Target, a PEGA domain-containing protein from Myxococcia (possibly a single domain of it): MTSDDAILYLKSNVRDAQLYIDGRFIAPLDALGGGVAVGPGTHRLELRREDYFSSYLELRVAHAERRKIVMNMAVTLP

Starting nanobody, numbered sequentially along the chain: QVQLQESGGGLVQAGGSLRLSCAASGGTSSIRLIGWFRQAPGKEREFVAASGWNKDKTYYADSVRGRFTISRDNAKNTVYLEMNSLKPEDTAVYYCAALGLGPTDGGERYARFFWGQGTQVTVSS

Folding the sequences together gives this model.
Amino acid sequence: MTSDDAILYLKSNVRDAQLYIDGRFIAPLDALGGGVAVGPGTHRLELRREDYFSSYLELRVAHAERRKIVMNMAVTLP
Amino acid sequence: QVQLQESGGGLVQAGGSLRLSCAASGGTSSIRLIGWFRQAPGKEREFVAASGWNKDKTYYADSVRGRFTISRDNAKNTVYLEMNSLKPEDTAVYYCAALGLGPTDGGERYARFFWGQGTQVTVSS
């Protein structure tokens, strides 16, 4: 983490959804315990979970921004 | 600050087995997730397996599911990776990694990774 990093605080209806940022695995959401640091600029967020459609969000964050993000997921058909 | 010490790497024949250990010390109460990443020469570091620190939930990369098993011994602050049915493509430096909470500077918390030094696993054909 640098002084330029933004911090993202993510919530989802699927608490153990696996977070990927820019194609890289980070952690399940319920393991983060706080925010996650990313550099300023454009990032692609993805939540993955078995039996759910993946959720995607592309966002641009400013230098030292703190942002709360909600990314809900829908179940796949039974 | 969390410190991680890997052991158990080495040379093994294809089809063989190996167990890696990672001992955690220094601020282990802040750990939320602990596991393993690996990096082969010329490739990016990739996720292998992870376990919740205080929860029994485990996660595996598709390439290792069914062959590798992660476990932990919380009394010893140690996580293990049992690697079975090893293949030459499993050859890599394996890094223990812990996801923990950073300092509460300015009242804000963020997750950060803590890394071990790595241990070499070489699978010969």
């Amino acid at each position: 983490m640098t002084s330029d990093d933004a911090i993202l605080y993510l919530k989802s209806n699927v608490r153990d959804a696996q977070l990927y940022i820019d194609g890289r695995f980070i952690a399940p959401l319920d393991a983060l315990g706080g925010g996650v640091a990313v550099g300023p600029g454009t990032h692609r967020l993805e939540l993955r979970r078995e039996d759910y459609f993946s959720s995607y969000l592309e966002l641009r964050v400013a230098h030292a921004e703190r942002r709360k993000i909600v990314m809900n997921m829908a179940v796949t058909l039974p | 600050q969390v410190q991680l010490q890997e052991s158990g790497g080495g040379l093994v024949q294809a089809g063989g087995s190996l167990r890696l250990s990672c001992a955690a010390s220094g601020g282990t109460s802040s750990i939320r997730l602990i596991g393993w990443f690996r990096q082969a020469p010329g490739k990016e570091r990739e996720f292998v397996a992870a376990s919740g620190w205080n929860k029994d939930k485990t996660y595996y990369a598709d390439s290792v599911r069914g062959r590798f098993t992660i476990s932990r011994d919380n009394a010893k602050n140690t996580v293990y990776l049992e690697m079975n049915s090893l293949k030459p493509e499993d050859t890599a430096v394996y890094y223990c990694a812990a996801l923990g909470l950073g300092p509460t500077d300015g009242g804000e918390r963020y997750a950060r990774f803590f890394w071990g030094q790595g241990t070499q696993v070489t699978v010969s054909s």

All structures and binding effects here are computed predictions, and none is an experimental finding.

## Round 1: positions 32 and 99

Swapping in p.Arg32Gln and p.Leu99Tyr leaves a far weaker predicted binder than the parent sequence, meaning the best design so far. In the parent, Arg32 of CDR1 hydrogen-bonds to the backbone of target Asp30, and Leu99 of CDR3 rests against target Ala31 and Leu32, all in a short helix. The variant cannot be placed reliably. Shorter reach at 32 or extra bulk at 99 could be responsible, and neither mutation is kept.

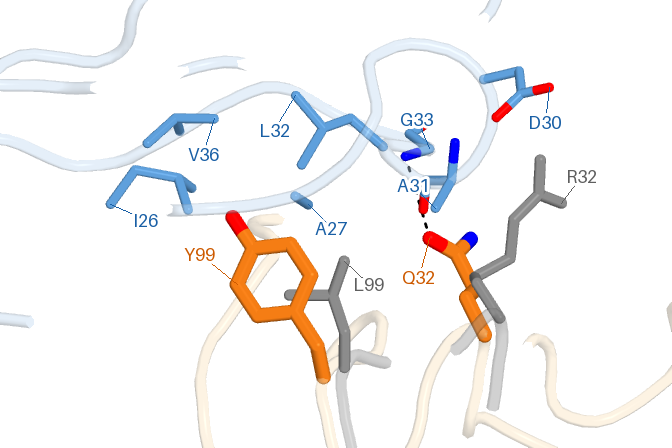
Close-up of p.Arg32Gln and p.Leu99Tyr near target Asp30, Ala31 and Leu32, with old side chains gray, new ones orange and target residues blue. Dashes in these pictures mark polar contacts in a single prediction; the description keeps to bonds found in a majority of the models.

## Round 2: position 32

With p.Arg32Phe, predicted affinity decreases. Phenylalanine cannot donate the hydrogen bond that arginine makes to the backbone of target Asp30, and no dependable binding mode emerges. This part of the helix seems to suit a long, flexible donor better than a rigid ring. Arg32 stays.

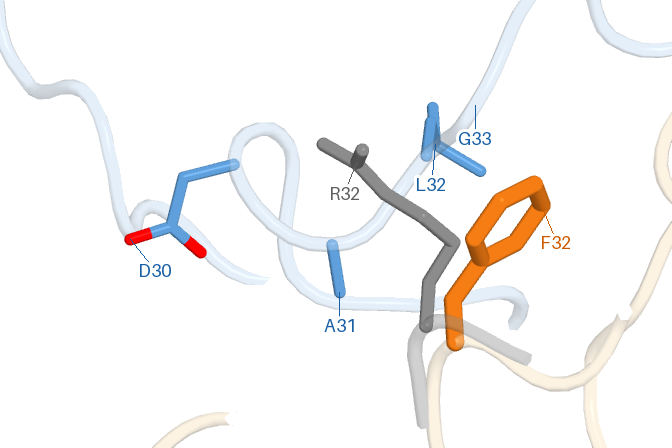
Close-up of p.Arg32Phe with target Asp30, Ala31, Leu32 and Gly33.

## Round 3: position 59

The mutation here is p.Tyr59Thr, and modelled binding worsens sharply. Tyr59 in CDR2 lies against target Pro28, whereas the threonine variant has no trustworthy placement. Aromatic rings stack well on proline, and threonine is probably too small to supply that surface. The parent sequence stands.

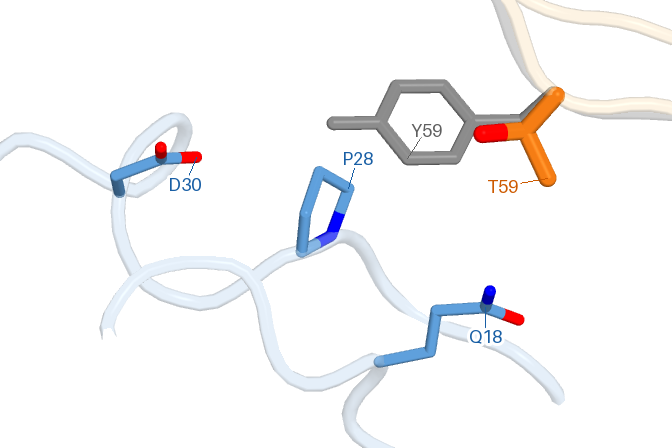
Close-up of p.Tyr59Thr, overlaid on the parent's pose, with target Gln18, Pro28 and Asp30.

## Round 4: position 57

Swapping in p.Lys57Arg makes the nanobody a stronger predicted binder. Lys57 in CDR2 has no consistent partner, but arginine forms a salt bridge with target Asp16. Its longer reach and broad guanidinium group plausibly outweigh the like charge of nearby target Arg49. Binder Arg32 also gains a hydrogen bond to the backbone of target Ala31 and Tyr59 reaches target Gln18, while binder Leu33 leaves target Ala31. Arg57 joins the parent sequence.

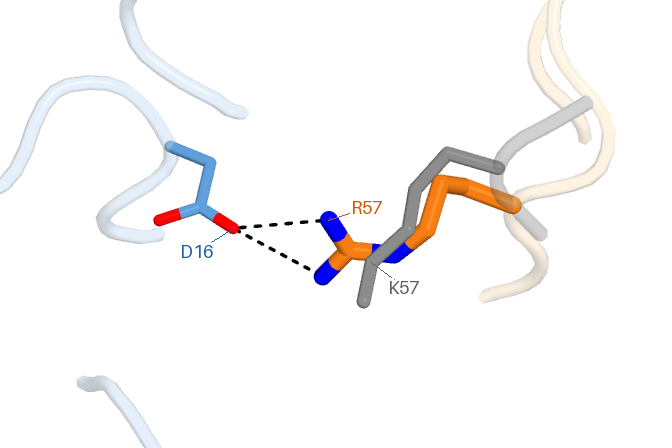
Close-up of p.Lys57Arg with target Asp16.

## Round 5: position 59

When p.Tyr59Thr is made on the new parent sequence, predicted affinity drops steeply. The tyrosine now covers both Gln18 and Pro28 of the target, and without it the complex is again too uncertain to interpret. Arg57 evidently does not compensate for the missing ring, so Tyr59 stays.

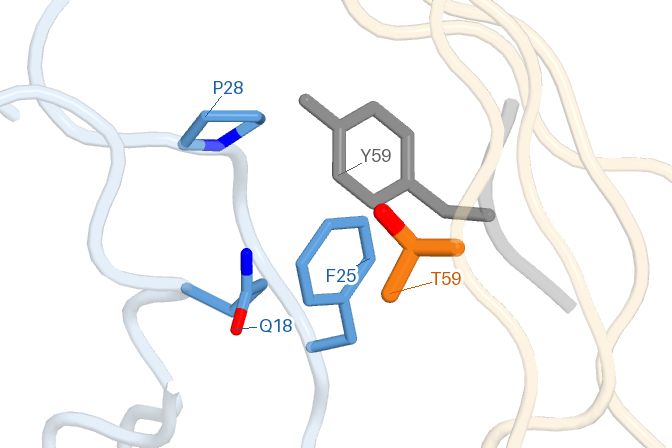
Close-up of p.Tyr59Thr with target Gln18, Phe25 and Pro28.

## Round 6: position 59

For p.Tyr59Ser, computed binding is much worse. The tyrosine's contacts with target Gln18 and Pro28 give way to an unresolved binding mode. Serine and threonine both offer a hydroxyl on a short side chain, which suggests that tyrosine's ring and reach are what count. The mutation is dropped.

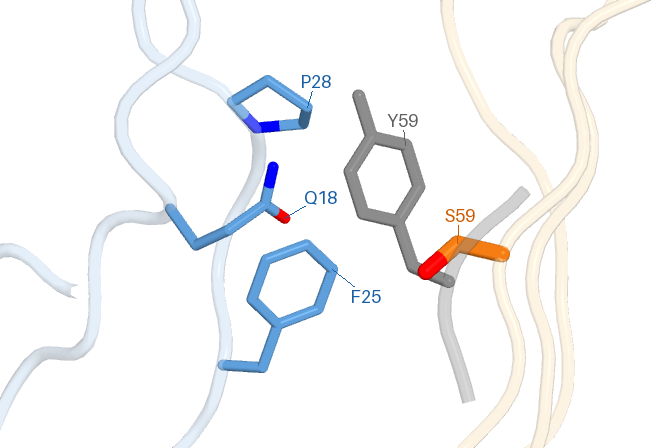
Close-up of p.Tyr59Ser with target Gln18, Phe25 and Pro28.

## Round 7: position 108

Swapping in p.Glu108Gln leaves an about equally good predicted binder. Glu108 in CDR3 hydrogen-bonds to target Tyr9, lies against Tyr9 and Arg66, and forms a salt bridge with that arginine. Glutamine keeps only the packing with Tyr9. These polar interactions appear to add little overall, perhaps because water competes for them. The parent sequence retains Glu108.

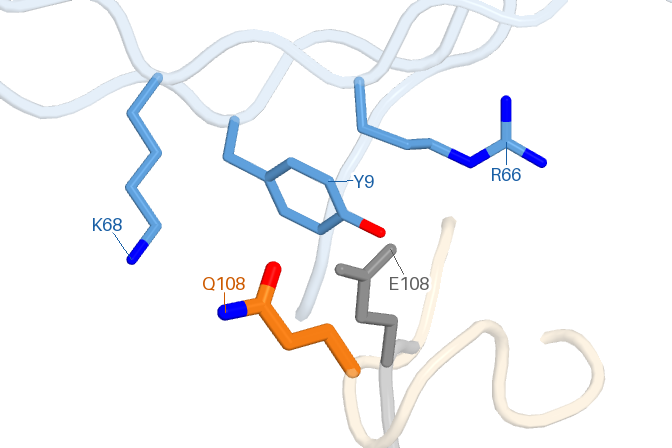
Close-up of p.Glu108Gln with target Tyr9, Arg66 and Lys68.

## Round 8: position 113

With p.Phe113Tyr, affinity is expected to increase greatly. Phe113 in CDR3 makes a nonpolar contact with target Ile26, whereas tyrosine hydrogen-bonds to that residue's backbone. The added hydroxyl probably satisfies a free backbone group on the target strand while the ring stays the same size. Although binder Glu108 loses its hydrogen bond to target Tyr9, Tyr113 is carried forward.

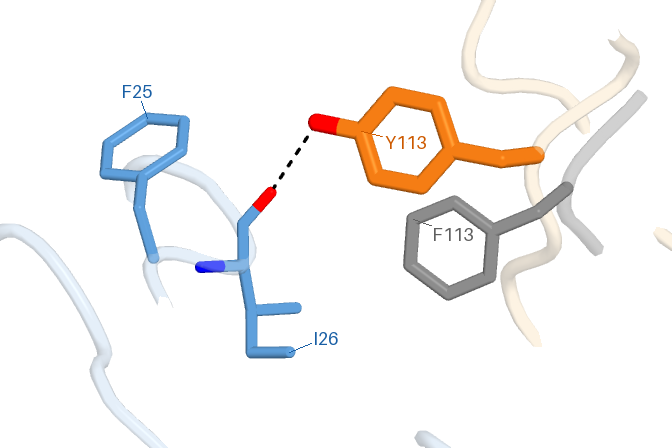
Close-up of p.Phe113Tyr with target Phe25 and Ile26.

## Round 9: positions 33 and 111

This round pairs p.Leu33Phe with p.Ala111Leu, and modelled binding worsens greatly. Leu33 in CDR1 sits against target Ala27 and Pro28. Ala111 in CDR3 touches target Leu32 and shares a backbone-to-backbone hydrogen bond with target Gly35. The variant has no credible docked arrangement. Both mutations add bulk, so either could cause crowding, and both are discarded.

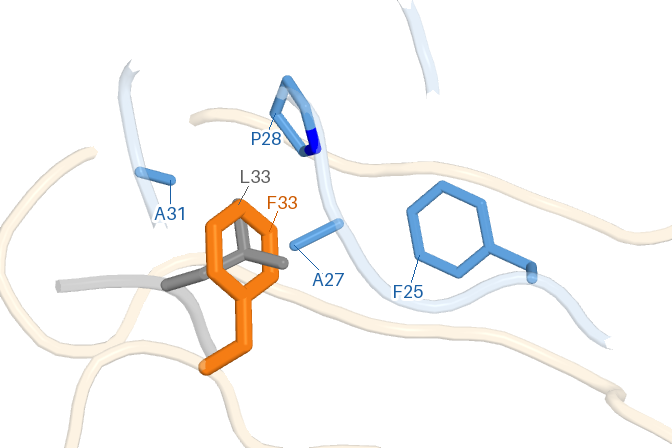
Close-up of p.Leu33Phe with target Phe25, Ala27, Pro28 and Ala31.

## Round 10: positions 33 and 110

Swapping in p.Leu33Val and p.Tyr110Phe gives a much weaker predicted binder. The shorter Val33 keeps target Pro28 but loses Ala27. In CDR3, Phe110 retains the tyrosine's contacts with target Met1, Ile7 and Gly35 and adds Gly34.

The nanobody also shifts on the target. Binder Phe37 meets target Phe25, and Glu108 regains its hydrogen bond and packing with target Tyr9 but stops resting on target Arg66. Binder Leu101 leaves target Gly33, and Arg109 loses its backbone hydrogen bond to target Gly35. Disturbing CDR3 may cost more than the new contacts return, though neither mutation can be singled out. The parent sequence is unchanged.

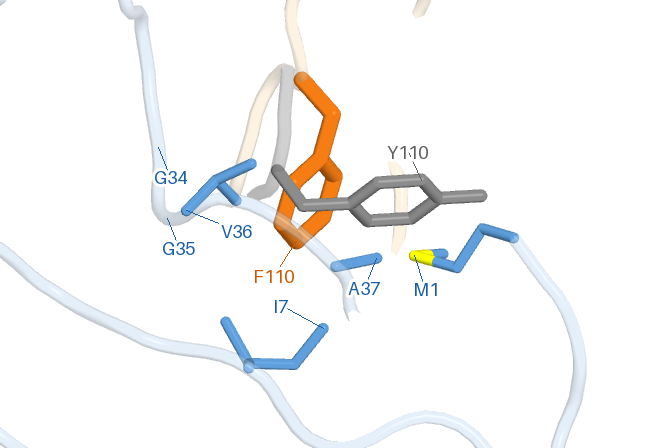
Close-up of p.Tyr110Phe with target Met1, Ile7, Gly34 and Gly35.

## Round 11: positions 99 and 113

With p.Leu99Ile and p.Tyr113Val, predicted affinity falls a long way. In the parent sequence, Leu99 touches target Ala31 and Tyr113 bonds to the backbone of target Ile26, but the variant cannot be positioned with confidence. Valine lacks tyrosine's reach and hydroxyl, a likely cause given round 8, although isoleucine's different branching may contribute. Neither is kept.

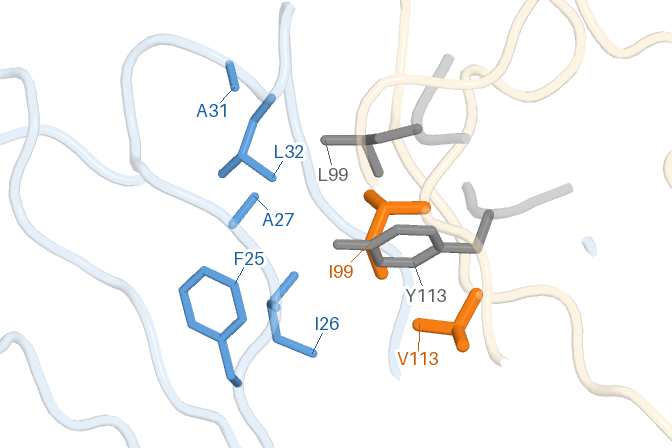
Close-up of p.Leu99Ile and p.Tyr113Val with target Ile26, Ala31 and Leu32.

## Round 12: positions 30 and 112

The mutations here are p.Ser30Gly in CDR1 and p.Arg112Lys in CDR3, and computed binding improves. Neither position contacts the target consistently, before or after. Binder Glu108 recovers its hydrogen bond to target Tyr9, while Tyr110 loses contact with target Gly35. These small changes do not explain the gain, which might come from loop conformation. Both mutations enter the parent sequence.

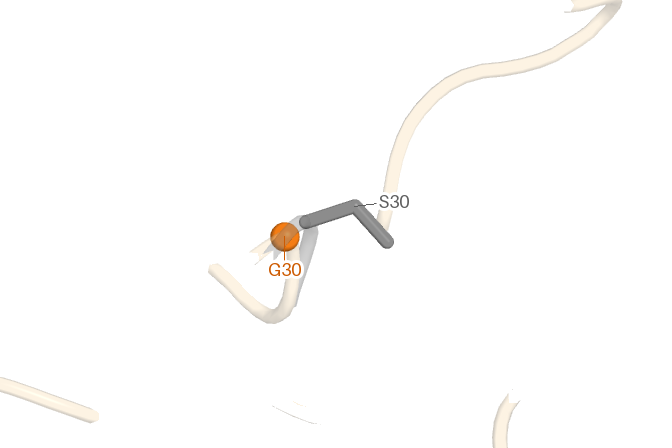
Close-up of p.Ser30Gly, with no target residue near enough to draw.

## Round 13: positions 57 and 110

Swapping in p.Arg57Trp and p.Tyr110Thr leaves a weaker predicted binder. Trp57 lies on target Pro28, giving up the salt bridge to target Asp16 and the proximity to target Arg49. Thr110 touches target Met1, Ile7 and Gly35, where the tyrosine touches only Met1. Binder Leu99 gains target Leu32, and binder Leu33 loses target Pro28. The missing salt bridge would fit round 4, but the two effects cannot be separated. Both are dropped.

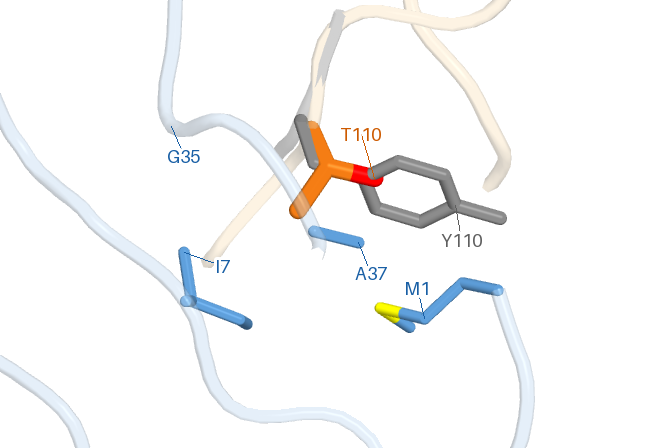
Close-up of p.Tyr110Thr with target Met1, Ile7, Gly35 and Ala37.

## Round 14: positions 108 and 111

With p.Glu108Asp and p.Ala111Val, affinity is expected to decrease. Asp108 keeps the salt bridge and packing with target Arg66 and touches target Ile7, but loses the hydrogen bond to target Tyr9. Val111 keeps alanine's contacts and adds target Gly33. Binder Tyr110 gains target Ile7 and Gly35, but Leu101 loses target Gly33 and Arg32 loses its bond to the target Asp30 backbone. Valine may be displacing its neighbors, though the shorter acid could also matter. The parent sequence stands.

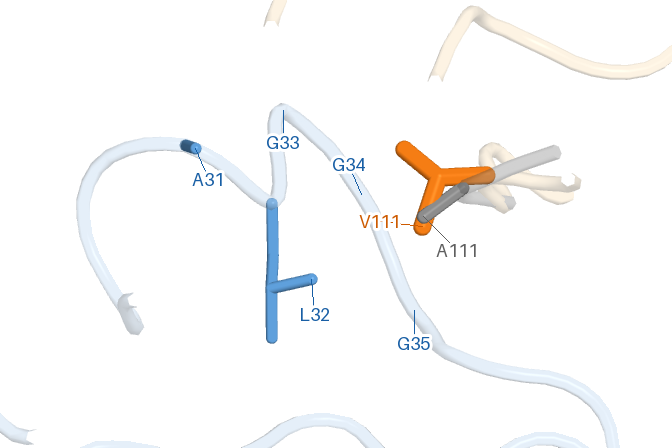
Close-up of p.Ala111Val with target Leu32, Gly33 and Gly35.

## Round 15: positions 52 and 102

This round combines p.Gly52Leu in CDR2 with p.Gly102Val in CDR3, and modelled binding improves. Neither glycine has a steady target contact. Leu52 just grazes target Pro28 and Ala31, and Val102 finds no lasting partner. Binder Thr104 now reaches target Met1, and Tyr110 adds target Gly35 and Ala37. Binder Arg32 gives up target Gly33 and its bond to the Asp30 backbone, and Leu99 leaves target Ala31. Replacing glycines may stiffen the loops or fill spare space, but credit belongs to the pair. Both are carried forward.

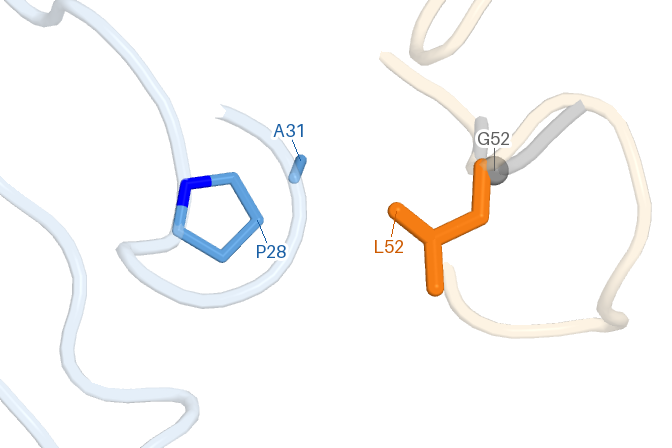
Close-up of p.Gly52Leu with target Pro28 and Ala31.

## Round 16: position 111

Swapping in p.Ala111Lys produces a far weaker predicted binder. Like alanine, lysine touches target Leu32 and keeps the backbone bond to target Gly35, and Tyr110 gains target Ile7. However, binder Arg32 loses both its bond to the target Ala31 backbone and its contact with target Leu32, and Leu101 loses target Gly33. Together with the leucine and valine variants, this suggests little room for anything beyond a methyl group. Ala111 stays.

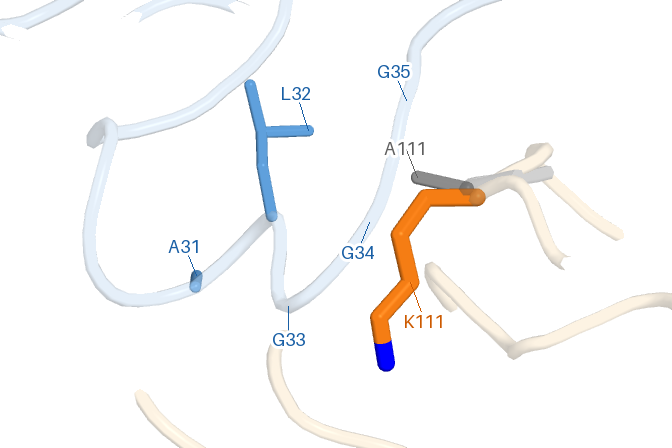
Close-up of p.Ala111Lys with target Ala31, Leu32, Gly33 and Gly35.

## The resulting design

The best design comes from round 15 and carries p.Ser30Gly, p.Gly52Leu, p.Lys57Arg, p.Gly102Val, p.Arg112Lys and p.Phe113Tyr. Its interface is modelled with confidence, and its predicted binding is far better than the starting nanobody's.

Final sequence: QVQLQESGGGLVQAGGSLRLSCAASGGTSGIRLIGWFRQAPGKEREFVAASLWNKDRTYYADSVRGRFTISRDNAKNTVYLEMNSLKPEDTAVYYCAALGLVPTDGGERYAKYFWGQGTQVTVSS

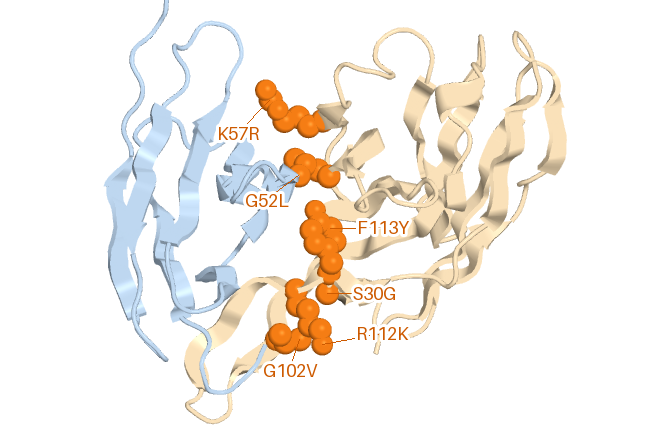
The whole final complex, with the target pale blue, the binder pale orange and side chains that differ from the start as orange spheres.

## What the target wants

Single mutations give the clearest guidance. The predictions favor tyrosine at binder position 113 to bond with the target Ile26 backbone, arginine at 57 to pair with target Asp16, and tyrosine's ring at 59 over target Gln18 and Pro28. They also favor a long hydrogen-bond donor, arginine, at 32 against the target helix, and a small alanine at 111, where the binder backbone at 109 and 111 bonds to target Gly35.

Binder Leu33, Leu99 and Tyr110 seem worth keeping, although they are changed only in pairs, as are the favorable Gly30 with Lys112 and Leu52 with Val102. Framework Glu44 pairs with target Arg24 and Phe47 lies against target Phe25, but neither is varied. Position 108 accepts glutamine about as well as glutamate.

The predictions argue against short polar residues at 59, phenylalanine at 32 and larger side chains at 111. They also suggest caution with any mutation that pulls binder Leu101 off target Gly33, a loss that accompanies weaker predicted binding each time it is seen.